Interviewer: What chemical problem does this site pose?

Designer: The target, an AAA domain-containing protein from Nitrososphaerota, presents a mostly helical surface where greasy side chains lie among charged ones. A binder has to cover the former without stranding the latter away from water. All structures here, and all verdicts on binding, come from computation, not measurement.

Interviewer: The target sequence is: MKQVITFHSYKGGTGKTTLAANLAALLAKNGNNVCIVDIDVYAPSLHAYFGDIVQNKIKNTLNDYIVGACGVDDLLVQITPIQQLSEKGSLAGKIIGCFASPKREDILKIEGVKEDKNRMSMLKRFINFREELIEKNDIDYVIMDSSPGIRFWAINALALSDIVFLTLKMGDMDIGGTKMIANEILAQFKEQGNTKYYLLLNRIAGYCIPYLQIEQSHENHSEENYSTLTPVADDFIKKLSSDTGIDVMTSIPCYCDIQFAQKEYLTVLGEPDHPFSQQIDHLKTLIEI

The starting design, a 63-residue minibinder, is: SRSRLKLLLAIAYLLEYNIAYRRGEVEESEVRRVLEYLLEEGDDLSDEDREVLRRIYRKFSRR

Computed backbone of the complex, before any changes:
Amino acid sequence: MKQVITFHSYKGGTGKTTLAANLAALLAKNGNNVCIVDIDVYAPSLHAYFGDIVQNKIKNTLNDYIVGACGVDDLLVQITPIQQLSEKGSLAGKIIGCFASPKREDILKIEGVKEDKNRMSMLKRFINFREELIEKNDIDYVIMDSSPGIRFWAINALALSDIVFLTLKMGDMDIGGTKMIANEILAQFKEQGNTKYYLLLNRIAGYCIPYLQIEQSHENHSEENYSTLTPVADDFIKKLSSDTGIDVMTSIPCYCDIQFAQKEYLTVLGEPDHPFSQQIDHLKTLIEI
Amino acid sequence: SRSRLKLLLAIAYLLEYNIAYRRGEVEESEVRRVLEYLLEEGDDLSDEDREVLRRIYRKFSRR
Repeated sequence: MKQVITFHSYKGGTGKTTLAANLAALLAKNGNNVCIVDIDVYAPSLHAYFGDIVQNKIKNTLNDYIVGACGVDDLLVQITPIQQLSEKGSLAGKIIGCFASPKREDILKIEGVKEDKNRMSMLKRFINFREELIEKNDIDYVIMDSSPGIRFWAINALALSDIVFLTLKMGDMDIGGTKMIANEILAQFKEQGNTKYYLLLNRIAGYCIPYLQIEQSHENHSEENYSTLTPVADDFIKKLSSDTGIDVMTSIPCYCDIQFAQKEYLTVLGEPDHPFSQQIDHLKTLIEI
Repeated sequence: SRSRLKLLLAIAYLLEYNIAYRRGEVEESEVRRVLEYLLEEGDDLSDEDREVLRRIYRKFSRR
């Protein structure tokens, strides 16, 4: 099944890029052709998961394409084979990449287009981009890593998506901003399309110190299991789903070895049995049926 | 369908201006200008599609 999937958040620091990169790698490992699209222009980090050399391969940006300066084929960066993989981590499918420009001048050029006709022309080129990836380049999955907030790239990626993973942390501003996106933006698209929406509660506080918590709980918890450590109350989840009109998919713990790693790492490839990798497997099942 | 994607992008464009208006970044007249452009010069929108756009515009004008 061919699908466009967007990871989005109201604020930065939610871990959405980690989720997007690992889902792409898992799909490719399973034999799919995947295009990653980095439109997080204020904190672009998707390339770092696939090797430092990726930035040197960027010929043209999505900004060049959207203003008519190049074609889709000029955007494509070959990412597989991933130089960091051992032979055990080779992928049956492939990954290609497309990248929006993080340069201030390029961002302002897009955002400075005020004439309605020119603005709509750029949006039509974004539709064409989507269709050329799927039809001409034999891409099974397009995975967009969106800019936080509701600027040009973000709102239009949401409009073009088949699946949206709306990622948030448990902070009051993150929750408030997520409710605003859900009720003022996504609700309008939801009435007019078949897009599936999921909330991802990511990097839940309280999981990041497993060593100290394990040692301190040693004396008091002979029968403790992970279900008693669920970080988010059912009542909160139900209220969040009711307030947004969007299902909460799951709560994803903050895993210290991932959160504080010195380098970006594709956990689903290197450590397929890691609890984080099992969360990515769950995301994959949602997009497959 | 391509027709549905065109409507969704028209909605996105109108919403961009609705949000900017609520933040004080543009005047209501700019939002109305965008609505009128989408209704008159936009793609092959149905009468139902046009009413969707009008409904979205009316929702923010009450705020």

The first candidate is Leu15Ile. What does that leucine touch?

Designer: In the binder's first helix, it rests against the target's Ile185, Gln188 and Phe189. Predicted binding is about unchanged, so the start remains the working design. Isoleucine keeps those neighbors and adds Ile155, apparently an even trade.

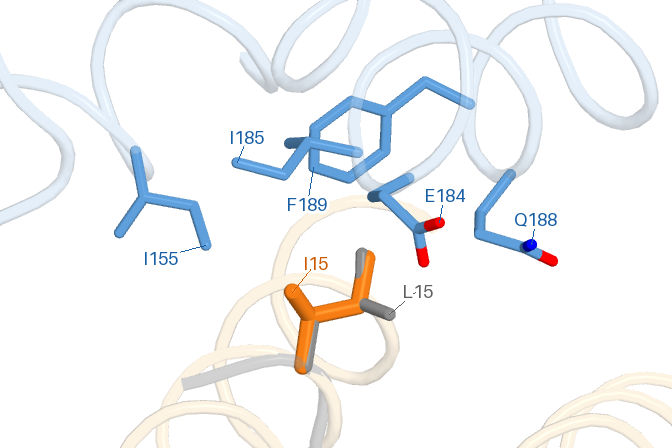
Leu15Ile near Ile155, Ile185, Gln188 and Phe189, with the old side chain gray, the new one orange and target residues blue. These views use one predicted model apiece and draw its polar contacts as dashes; the description keeps to bonds found in a majority of the models.

Interviewer: What about Arg2Lys, Arg33Glu and Arg55Val together?

Designer: These arginines, one per helix, form salt bridges to the target's Glu131, Asp116 and Glu191 respectively, and Arg2 also touches Ile127. The candidate is a poorer predicted binder. Lys2 keeps its bridge but leaves Ile127, and the other bridges vanish. Placing Glu33 near an aspartate may hurt, though no substitution is isolated.

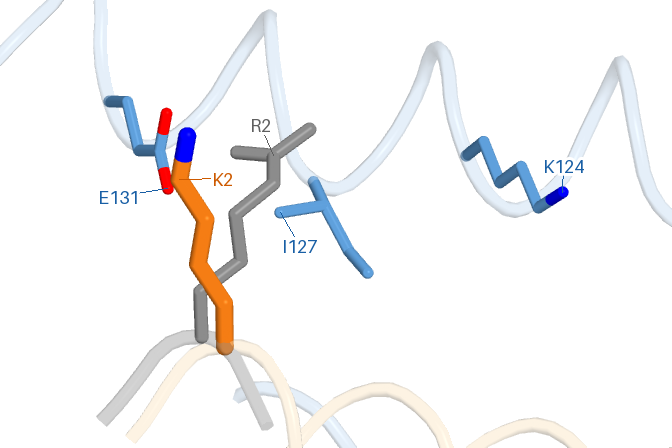
Arg2Lys beside the target's Lys124, Ile127 and Glu131.

Interviewer: And Leu5Val?

Designer: Leu5, in helix 1, lies across the target's Ile127, Arg130 and Leu160. The calculation disfavors the change. Valine retains only Ile127, so it is probably too short to fill this patch.

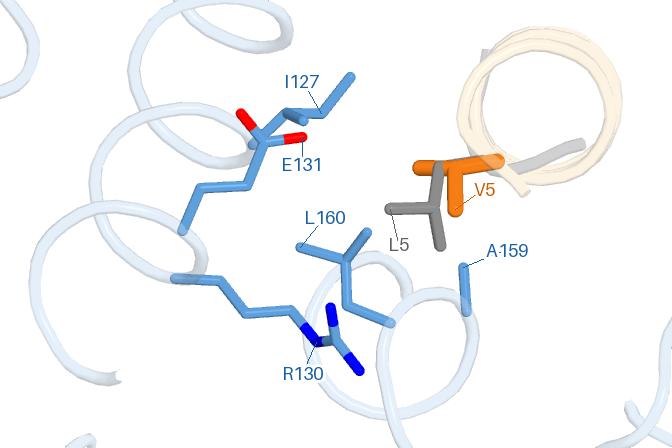
Leu5Val with the target's Ile127, Arg130 and Leu160.

Interviewer: How do Lys6Leu, Tyr37Phe and Arg63Leu fare?

Designer: Lys6 grazes the target's Ile127, Tyr37 in helix 2 covers Asp116, Lys117 and Met120, and the terminal Arg63 has no lasting partner. This is a better predicted binder and becomes the working design. Leu6 settles against Lys124 and Ile127, Phe37 keeps the tyrosine's neighbors, and Leu63 stays unengaged. Added nonpolar contact at position 6 is a plausible reason, but the credit belongs to the set.

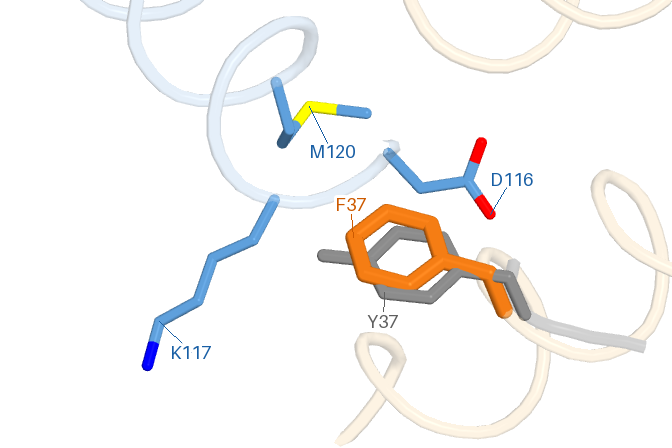
Tyr37Phe against the target's Asp116, Lys117 and Met120.

Interviewer: What does Phe60Gln do?

Designer: Phe60, in helix 3, leans on the target's Glu184. The calculation is indifferent, and phenylalanine stays. Glutamine finds no stable contact, which suggests the ring contributes little.

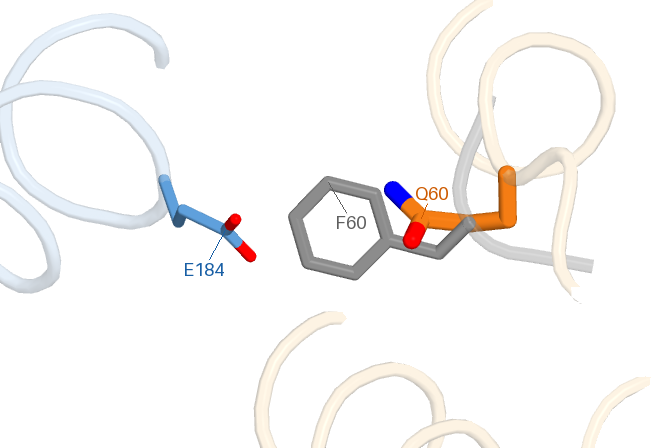
Phe60Gln near the target's Glu184.

Interviewer: Take Arg2His, Ile11Phe and Leu38Asn.

Designer: Arg2 engages the target's Ile127, Asn128 and Glu131, Ile11 meets Phe189 and Gln192, and Leu38 skims Met120. The result is a far poorer predicted binder. His2 keeps only a hydrogen bond to Glu131, Phe11 trades Gln192 for Gln188, and Asn38 remains marginal. The binder's Leu7 also loses Gln192, while Leu15 and Ile56 lose Gln188. The bulky ring may disturb the fit, but the lost salt bridge could matter too.

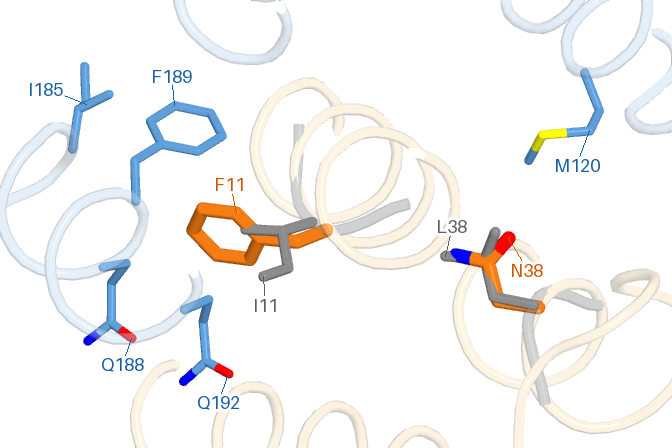
Ile11Phe and Leu38Asn with the target's Met120, Gln188, Phe189 and Gln192.

Interviewer: What happens with Ile19Ala?

Designer: Ile19, late in helix 1, touches the target's Ile150 and Ile185. The prediction hardly moves, so the working design stands. Alanine keeps only Ile150, and contacts shift elsewhere along the helix. Bulk seems optional here.

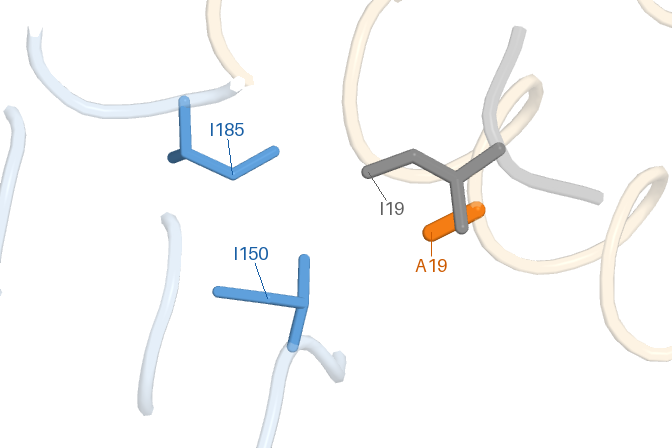
Ile19Ala beside the target's Ile150 and Ile185.

Interviewer: And the charge reversal Glu41Arg?

Designer: Glu41, in helix 2, only brushes the target's Lys124. The candidate is neither favored nor disfavored, and is set aside. Arginine holds no partner, while the binder's Asp44 pairs with Lys124, perhaps making up for any loss.

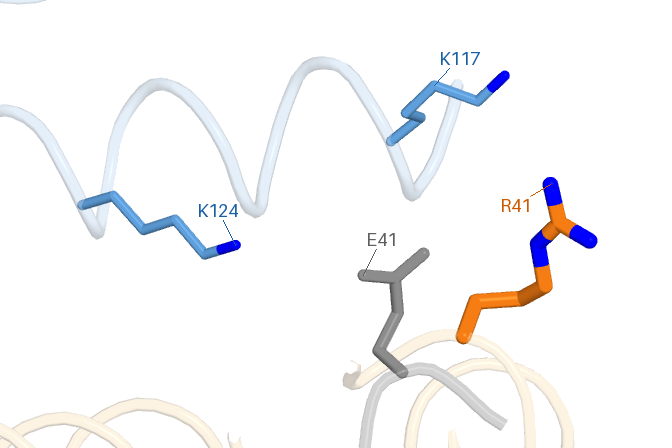
Glu41Arg near the target's Lys117 and Lys124.

Interviewer: What about Arg55Glu?

Designer: Arg55 bridges from helix 3 to the target's Glu191. Predicted binding stays level, and arginine is retained. Glutamate makes no persistent contact, so the bridge looks dispensable, possibly because water competes well for exposed charges.

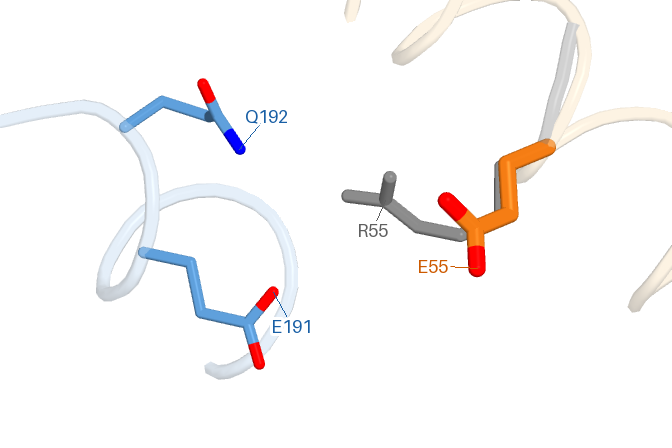
Arg55Glu near the target's Glu191 and Gln192.

Interviewer: How about Tyr13Trp?

Designer: Tyr13, midway along helix 1, hydrogen-bonds to the target's Asp116 and lies against it and Arg119. The calculation favors this substitution, which enters the working design. Tryptophan gives up the hydrogen bond but keeps both neighbors and reaches Met120 and Leu123. Its larger ring likely buries more nonpolar surface, outweighing that loss and the contacts that binder residues Leu6 and Ile56 shed.

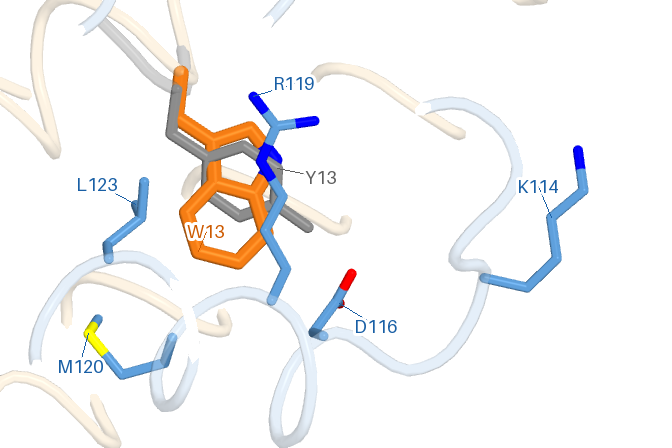
Tyr13Trp among the target's Asp116, Arg119, Met120 and Leu123.

Interviewer: Consider Leu5Asn, Leu15Ile and Glu16Tyr.

Designer: Leu5 spans the target's Ile127, Arg130 and Leu160, Leu15 meets Ile185, Gln188 and Phe189, and Glu16 pairs with Arg119. Together the changes give a poorer predicted binder. Asn5 scarcely reaches Arg130, and Ile15 exchanges Phe189 for Ile155. Tyr16 abandons the salt bridge, hydrogen-bonding to Glu111 and touching Arg151, Phe152 and Ile155, while the binder's Trp13 loses Asp116 and Met120. Leu15Ile alone was neutral earlier, so suspicion falls on the polar residue at 5, the ring at 16, or both.

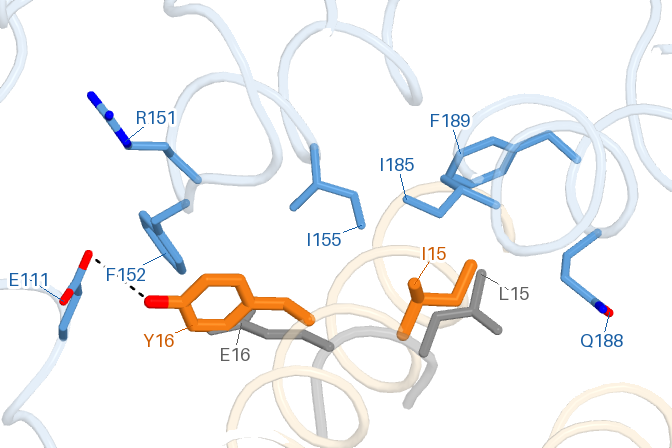
Leu15Ile and Glu16Tyr with the target's Glu111, Arg151, Phe152, Ile155 and Ile185.

Interviewer: And Leu5Ile, Leu15Ala and Arg22Tyr?

Designer: The leucines sit as just described, and Arg22 forms a salt bridge with the target's Glu184. The calculation shows no real preference, so nothing carries forward. Ile5 holds Ile127 and Arg130, Ala15 keeps only Ile185, and Tyr22 is unpartnered. Isoleucine may preserve enough bulk at 5, and positions 15 and 22 appear forgiving, although effects could cancel.

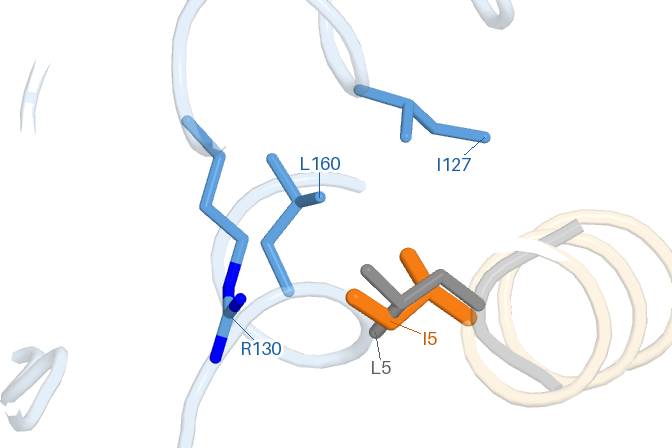
Leu5Ile against the target's Ile127, Arg130 and Leu160.

Interviewer: What comes of Leu6His, Leu8Arg and Arg22Lys?

Designer: Leu6 touches the target's Ile127, Leu8 nestles among Ala159, Phe189 and Gln192, and Arg22 pairs with Glu184. This candidate is disfavored by the calculation. His6 contacts Leu123 and Ile127, and Lys22 nearly lets go. Arg8 stays by Ala159 and Phe189, hydrogen-bonding to Thr195 and the Ala159 backbone, while the binder's Trp13 again loses Asp116 and Met120. Those new bonds may not repay putting a charge in a greasy spot, though the blame cannot be pinned down.

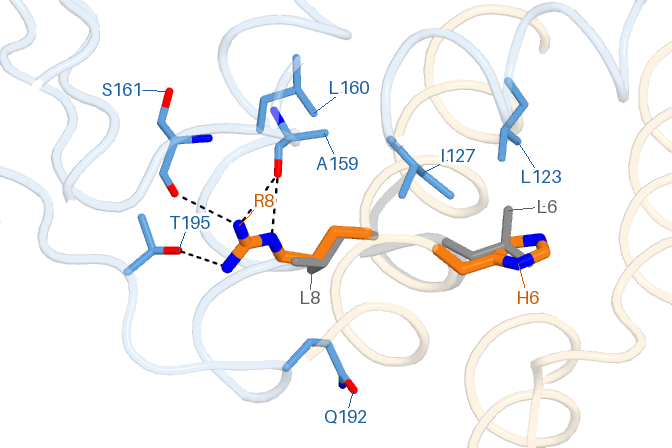
Leu8Arg and Leu6His with the target's Leu123, Ile127, Ala159 and Thr195.

Interviewer: What about Lys59Asn?

Designer: Lys59, in helix 3, makes glancing contact with the target's Gln188. Predicted binding is much the same, and lysine stays. Asparagine loses that contact, which was probably worth little.

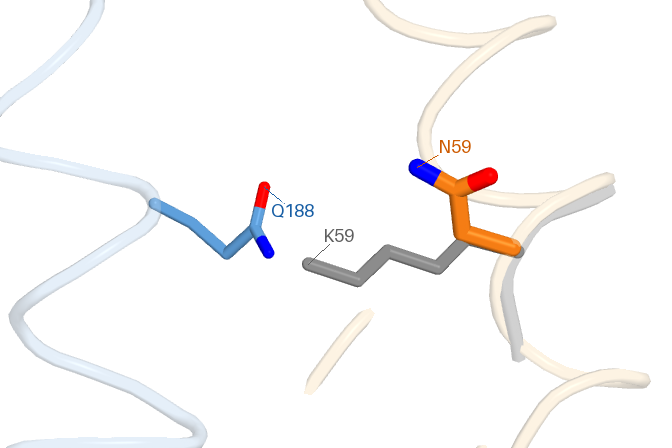
Lys59Asn near the target's Gln188.

Interviewer: And Ile19Val?

Designer: Ile19 again starts out touching the target's Ile150 and Ile185. The calculation rates the two designs about equally, leaving isoleucine in place. Valine, like alanine, keeps only Ile150, so reaching Ile185 from here seems unnecessary.

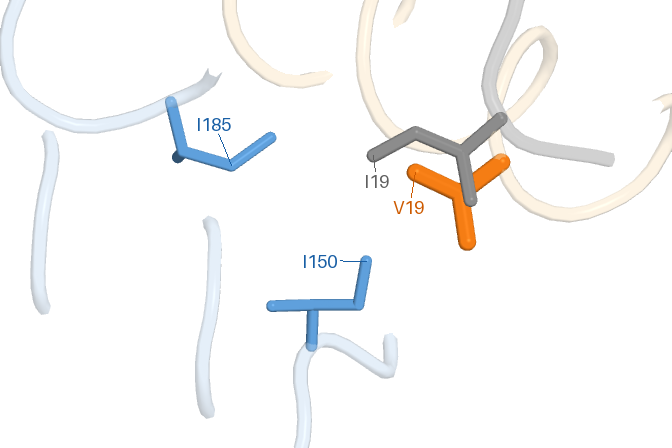
Ile19Val beside the target's Ile150 and Ile185.

Interviewer: How do Leu15Gly, Phe37Tyr and Lys59Arg compare?

Designer: Leu15 contacts the target's Ile185, Gln188 and Phe189, Phe37 covers Asp116, Lys117 and Met120, and Lys59 grazes Gln188. The candidate is neither a better nor a poorer predicted binder, and is not adopted. Gly15 is nearly out of contact and Tyr37 loses Lys117, but Arg59 hydrogen-bonds to Gln188 and bridges to Glu191. Gains may offset losses, or none of these changes may matter much.

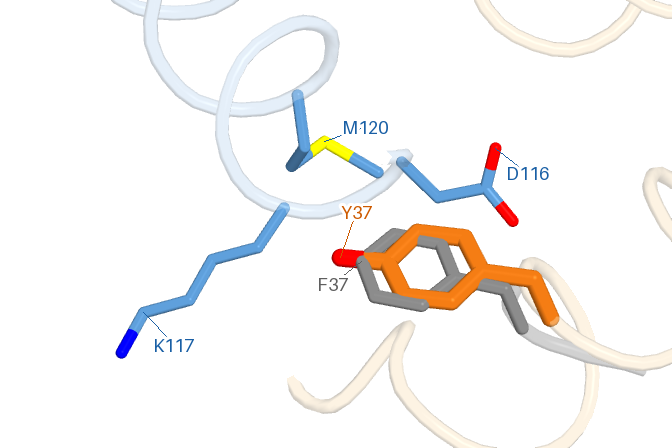
Phe37Tyr with the target's Asp116, Lys117 and Met120.

Interviewer: Which design is best overall?

Designer: The one carrying Lys6Leu, Tyr13Trp, Tyr37Phe and Arg63Leu. It is a far better predicted binder than the start, and its interface is modelled with confidence.

Its sequence is: SRSRLLLLLAIAWLLEYNIAYRRGEVEESEVRRVLEFLLEEGDDLSDEDREVLRRIYRKFSRL

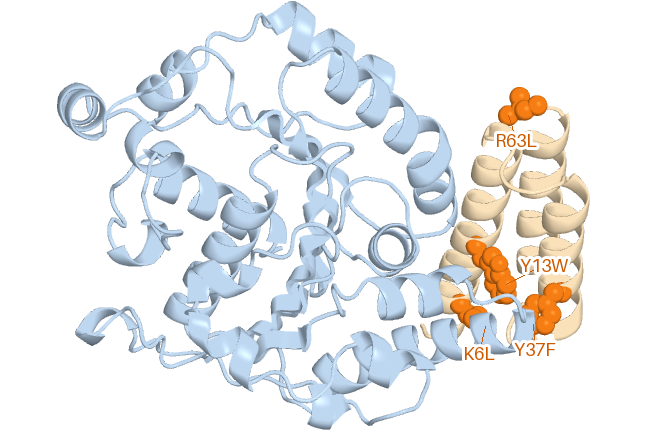
The final complex, with the target pale blue, the binder pale orange and side chains that differ from the start as orange spheres.

Interviewer: So what does this target want from a binder?

Designer: The predictions favor a nonpolar face on helix 1. Binder residues Leu5, Leu6, Leu8, Leu9, Ile11 and Ala12 together cover the target's Leu123, Ile127, Ile155, Ala159, Leu160 and Phe189, although positions 9 and 12 are never varied. The clearest single gain is tryptophan at 13, reaching the target's Met120 and Leu123, and position 5 appears to need a hydrophobic side chain larger than valine. Around that face, the favored design keeps an aromatic ring at 37 and salt bridges from Arg2, Glu16 and Arg33 to the target's Glu131, Arg119 and Asp116. Binder positions 15, 19, 22, 41, 55, 59 and 60 look tolerant.

The calculation argues against valine at 5. Less certainly, since these occur only in combinations, it argues against polar or charged residues at 5, 6 and 8, a bulky ring at 11, and giving up the salt bridges at 2, 16 and 33.